# Designing a minibinder against DNA polymerase III subunit beta

The site on this target posed a problem of mixed chemistry: exposed aromatic and aliphatic side chains lay among charged residues and the polar backbone of strands and loops. A binder had to cover the greasy surfaces while providing partners for any polar groups it buried. The target was a sequence annotated as DNA polymerase III subunit beta from the Patescibacteria group, possibly a single domain of it, and the binder was a helical miniprotein of 92 residues.

Target sequence: MTKINQTIKNLKKYNPEKIILFGSYAWGKPTEDSDIDILIIKKTKKNPYKRIPEARKYLHGINHAFDILVMNPEEVKKRLILGDSFIEEIIKKGRILYGSAK

Starting binder: MSRELIRELLRKYANKPMSEEGREYVRENTHKMSAQRLYYLLLGADNPGDEAAEEEVIEIAEELTPEEFAIFAYLIGADLEEVRRYMRRVRQ

All structures and binding outcomes here came from computation, and none from experiment. In each round a script mutated the parent, meaning the best design up to that point, and the result was compared with it.

## Helix 3 and the surrounding contacts

Round 1 changed binder M to L at position 18 and L to Y at position 43, and predicted binding was improved. L18, in a loop, did what methionine had done, lying against target G83 and D84 with a main-chain hydrogen bond to target L82. On helix 3, Y43 kept the leucine's contact with target P48 and exchanged target E75 for N47, while binder Y39 also reached P48. Aromatic rings pack well on proline, which may explain the gain, though neither mutation was tested alone. Both were carried forward.

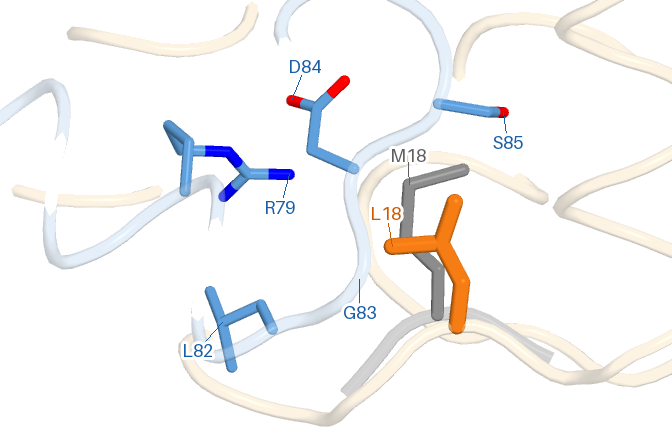
Binder M to L at position 18 near target L82, G83 and D84, with the old side chain gray, the new one orange and target residues blue. Only one of the repeated predictions is pictured each time, with dashes for its possible hydrogen bonds; some don't hold up in repeat predictions, and the text doesn't count them.

In round 2, binder A to F at position 35 and Q to F at position 36 scored below the parent. F35 still touched target F22 and F86, but now also pressed on the acidic D37 and D67, and F36 lay against target I52. Both positions lost their backbone hydrogen bonds to D67. Covering carboxylates with rings while removing their partners was a likely cost.

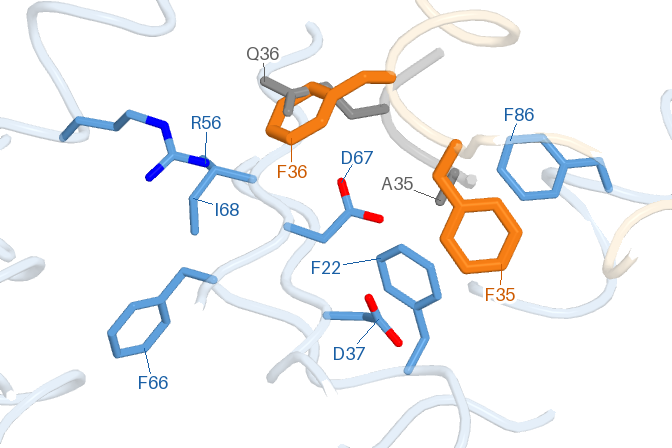
Binder A to F at position 35 and Q to F at position 36, with target F22, D37, D67 and F86.

Round 3 combined binder V to Y at position 26 with L to Y at position 75, and predicted binding was greatly reduced. Y26, on helix 2, kept contact with target F86 but not S85. Y75, on helix 5, reached F86 and hydrogen-bonded to target D84, but lost the backbone bond to target R79. Binder P17 and L18 also lost their hold on target L82, suggesting that the added bulk displaced the neighboring loop.

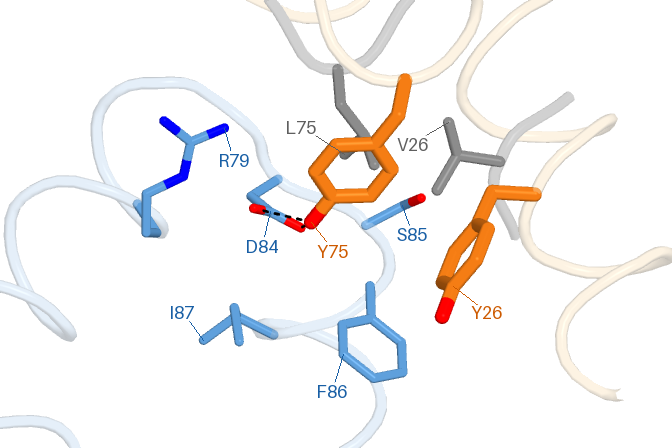
Binder V to Y at position 26 and L to Y at position 75, with target R79, D84, S85 and F86.

Binder G to K at position 22 and Q to M at position 36 made up round 4, which scored far below the parent. G22 had only grazed target S85, and Q36 had made a backbone hydrogen bond to target D67. The mutant could not be placed reliably on the target, so there were no new contacts to explain the drop.

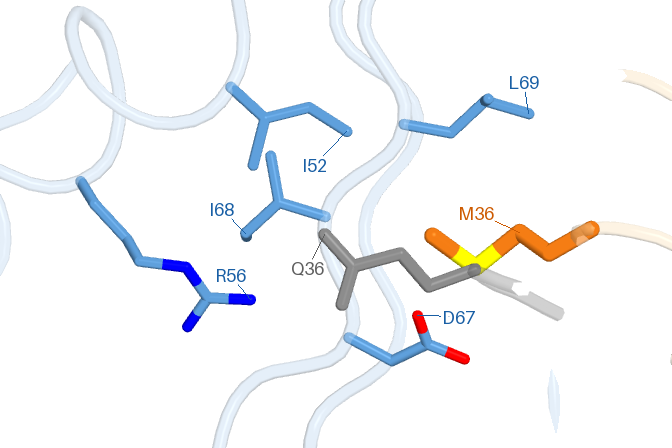
Binder Q to M at position 36, with target I52, R56 and D67.

## The charged rim and the patch around target Y49

Predicted binding was reduced in round 5, which changed binder R to T at position 27 and D to A at position 46. The long arginine had lain along target S85 and E89, whereas threonine only hydrogen-bonded to S85. D46, on helix 3, had touched target K78 and formed a salt bridge with R79, and alanine made no lasting contact. Each mutation removed a charge that complemented the nearby target surface, so either could have been responsible.

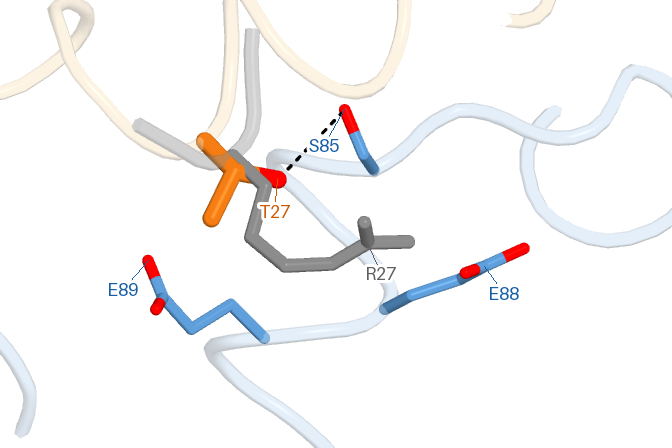
Binder R to T at position 27, with target S85, E88 and E89.

Round 6, with binder Y to F at position 40 and L to W at position 75, scored far below the parent. F40 preserved the tyrosine's packing on target P48, Y49 and I52 and added a backbone bond to Y49. W75 kept the bond to target R79 and gained contacts with D84 and F86, but binder L18, V26 and L38 lost contact with target G83, S85 and F86, respectively. As in round 3, a large ring at position 75 may have crowded its neighbors.

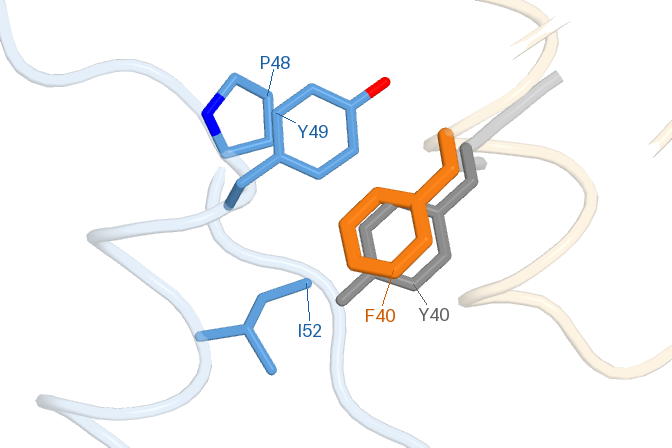
Binder Y to F at position 40, with target P48, Y49 and I52.

Round 7 introduced binder Y to W at position 40 and L to Q at position 42, leaving predicted binding essentially unchanged. W40 covered target P48 and Y49 but no longer I52. Q42 packed and hydrogen-bonded against target R79, which the leucine had only brushed, while binder E56 lost contact with target Y49. Gains and losses may have cancelled, and the parent was retained.

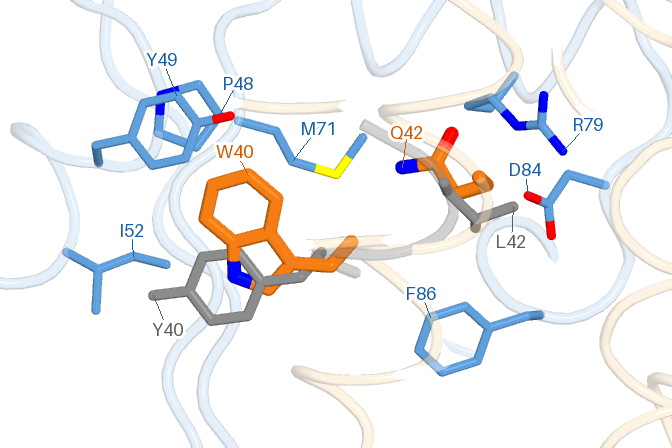
Binder Y to W at position 40 and L to Q at position 42, with target P48, Y49, I52 and R79.

With binder Y to D at position 40 and Y to K at position 43, round 8 saw predicted binding sharply reduced. The tyrosines had together covered target N47, P48, Y49 and I52. No dependable binding arrangement emerged for the mutant, plausibly because charged groups were poor substitutes for rings on this largely nonpolar patch.

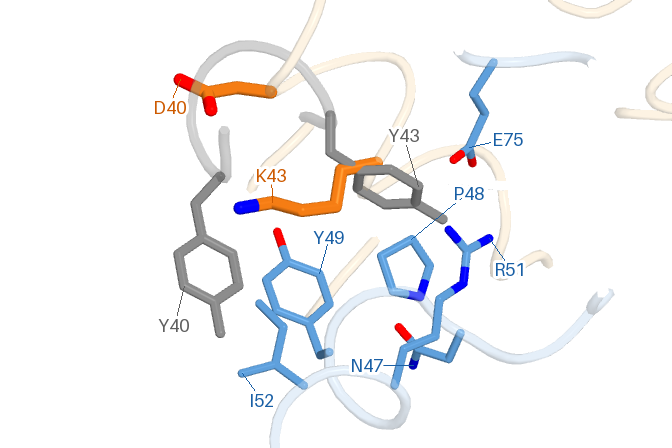
Binder Y to D at position 40 and Y to K at position 43, with target N47, P48, Y49 and I52.

## The target strand and its flanks

Round 9 changed binder A to S at position 35 and Y to Q at position 39, and it scored above the parent. S35 gave up the alanine's packing on target F22 and F86, but kept the backbone bond to D67, added a side-chain hydrogen bond to it and touched L69. Y39 had spread over target P48, I52 and L69 through M71, bonding to R51 and the backbone of V70. The smaller Q39 retained I52 and L69 and hydrogen-bonded to the backbone of both I68 and V70.

An amide can both donate and accept hydrogen bonds, which suits an exposed strand edge. Better polar pairing therefore seemed to outweigh the lost packing, although the two mutations' shares were not separated. This design became the parent.

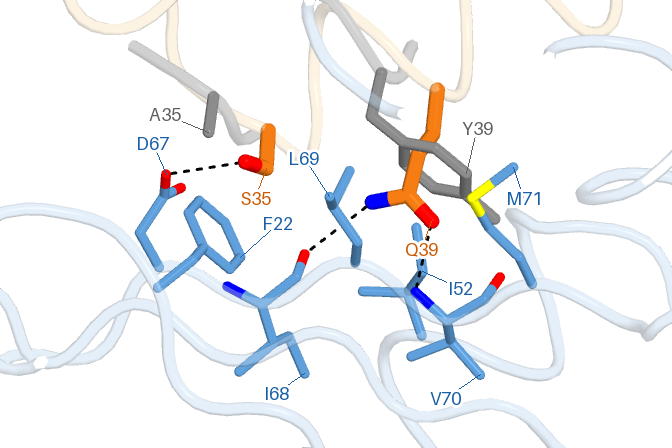
Binder A to S at position 35 and Y to Q at position 39, with target D67, I68, L69 and V70.

In round 10, binder L to R at position 42 and E to Q at position 56 scored below the new parent. R42 formed a salt bridge with target D84 and touched I87, but brought its positive charge close to target R79, against which the leucine had packed. Q56, on helix 4, stayed on target Y49. Repulsion may have offset the salt bridge, and binder V26 and L38 also lost contact with target F86.

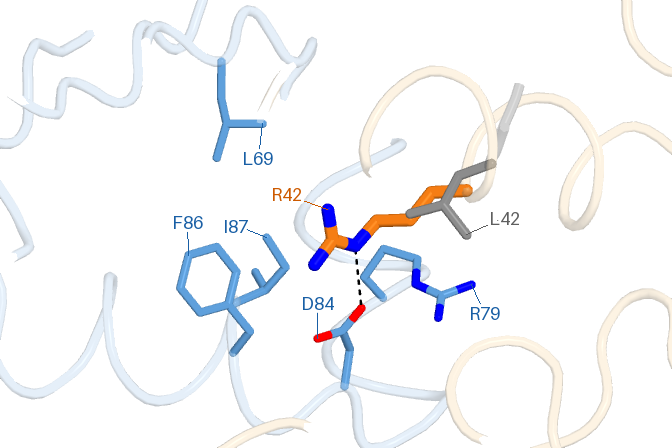
Binder L to R at position 42, with target R79, D84, F86 and I87.

Round 11 paired binder G to P at position 22 with M to V at position 33, and predicted binding was reduced. The original residues had been only marginally in touch with target S85 and D67, and neither replacement held a contact. Elsewhere, binder L18 lost target D84 and binder Q39 lost its bond to target I68. The effect was probably indirect, perhaps through proline straining helix 2.

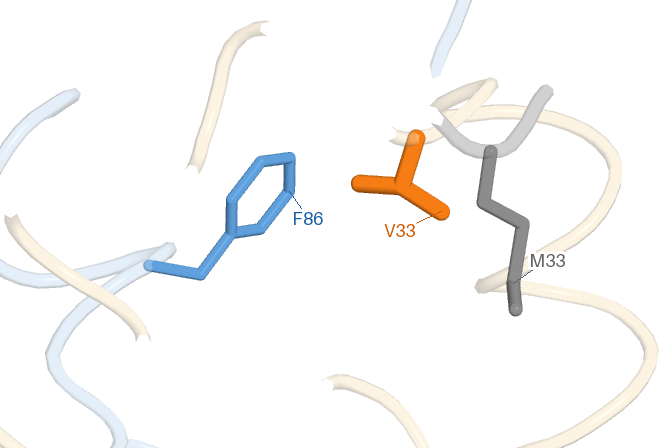
Binder M to V at position 33, with target F86.

Returning binder S to A at position 35 while changing Y to I at position 43 gave round 12 a score below the parent. A35 regained target F86 but could not offer a hydroxyl to D67. I43 retained target P48 and Y49 but did not reach N47, and binder Q39 lost its contacts with target I52 and I68. This was consistent with useful roles for both the serine and the tyrosine, without isolating either.

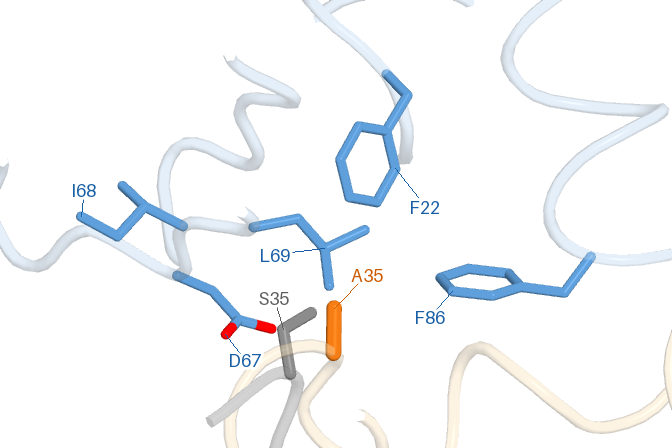
Binder S to A at position 35, with target D67, L69 and F86.

## Around target G83 to E88

Round 13 changed binder R to N at position 23 and E to I at position 56, and scored far below the parent. R23, on helix 2, had hydrogen-bonded to target G83 and S85 and formed a salt bridge with E88. The shorter, neutral N23 still bonded to G83 and S85 but lost the salt bridge, while I56 remained on target Y49. The missing charge pair was a plausible cause, alongside binder V26 losing target F86.

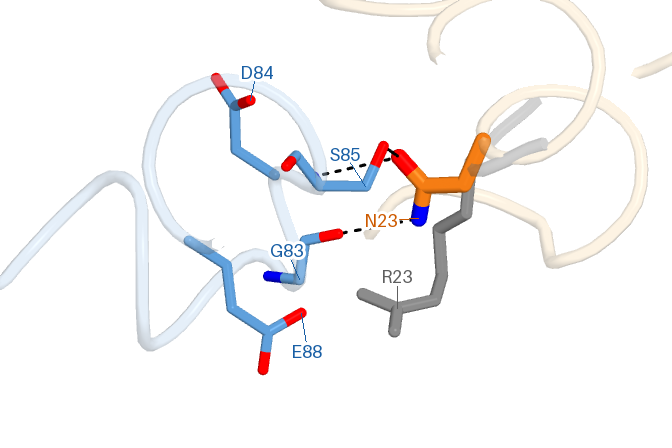
Binder R to N at position 23, with target G83, S85 and E88.

Predicted binding was greatly reduced in round 14 by binder L to Y at position 18 and L to M at position 38. Y18 kept the leucine's contacts and added packing on target R79 and L82, with hydrogen bonds to R79 and D84. M38 lay on target F86 as leucine had. Binder Q39 lost its bond to target I68, but the contacts did not account for so large a drop.

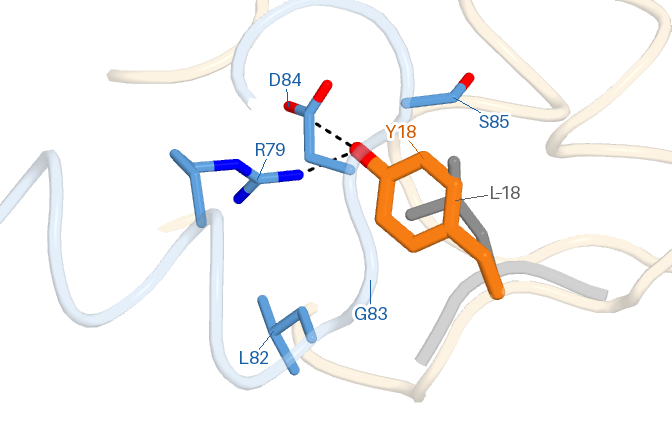
Binder L to Y at position 18, with target R79, L82, G83 and D84.

Round 15 brought binder R to Y at position 23 and E to K at position 56, and it scored below the parent. Y23 packed on target S85 and E88, but replaced the E88 salt bridge with a neutral hydrogen bond and lost the bond to target G83. K56 still touched target Y49. Together with round 13, this suggested a preference for positive charge at position 23, though position 56 changed both times.

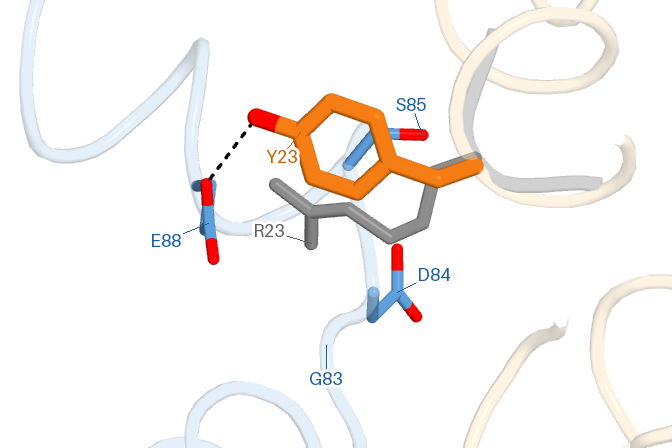
Binder R to Y at position 23, with target G83, S85 and E88.

## Polar contacts along helix 3

For round 16, binder S to D at position 35 and D to E at position 46 left predicted binding much reduced. In the parent, S35 bonded to target D67 and D46 formed a salt bridge with target K78. The mutant's placement was too uncertain to read contacts from. Putting a carboxylate beside D67 seemed a likelier cause than lengthening the acid at position 46.

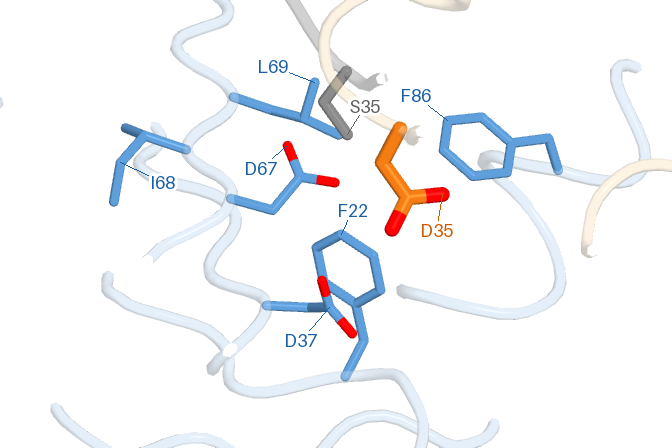
Binder S to D at position 35, with target D37, D67 and L69.

Round 17 changed binder Q to A at position 39 and L to A at position 75, and scored below the parent. A39 only skimmed target L69, losing the packing on I52 and the hydrogen bonds to I68 and V70. A75 kept its backbone bond to target R79, while binder D46 lost its salt bridge with target K78. The lost strand contacts offered the most direct explanation, though the leucine may also have mattered.

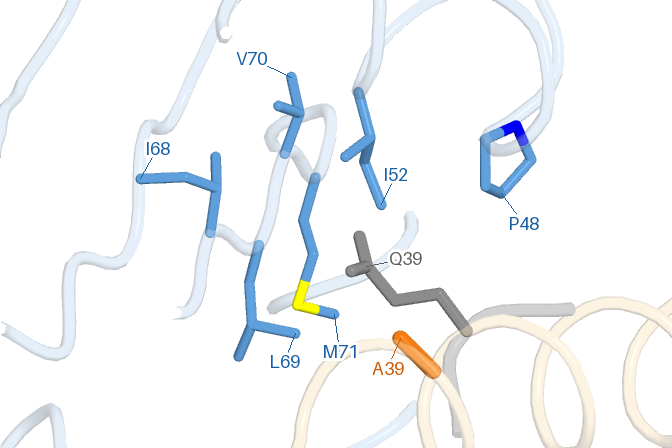
Binder Q to A at position 39, with target I52, I68, L69 and V70.

## The interface as a whole

The best design came from round 9 and scored far above the starting binder, with a confidently predicted interface. It carried M to L at position 18, A to S at position 35, Y to Q at position 39 and L to Y at position 43.

Final binder: MSRELIRELLRKYANKPLSEEGREYVRENTHKMSSQRLQYLLYGADNPGDEAAEEEVIEIAEELTPEEFAIFAYLIGADLEEVRRYMRRVRQ

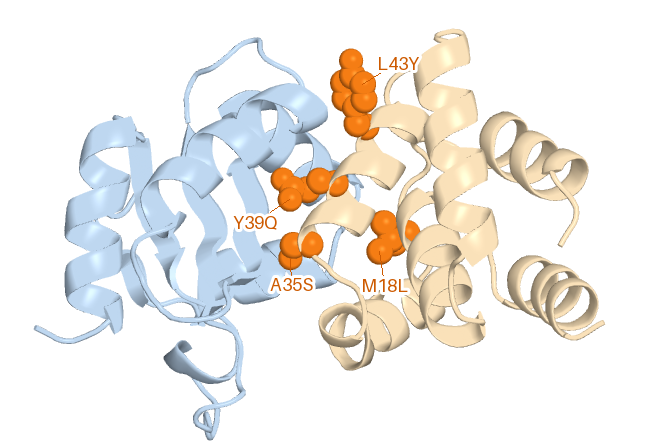
The final complex, with the target pale blue, the binder pale orange and side chains that differ from the start shown as orange spheres.

Because mutations came in pairs, preferences at single positions remained inferences. Along binder helix 3, the predictions favored a small hydroxyl at position 35 for target D67, an amide at 39 for the backbone of target I68 and V70, and aromatic rings at 40 and 43 over target P48 and Y49. At the rim they favored arginine at binder position 23 facing target E88 and aspartate at 46 near target K78 and R79. Moderate nonpolar side chains suited binder position 18 against target G83 and D84, and positions 26 and 38 against target F86.

The predictions disfavored large rings at binder positions 18, 26, 35 and 75, even where they added contacts. They also argued for avoiding charges on the target's P48 and Y49 patch, an acid beside target D67 and a base beside target R79.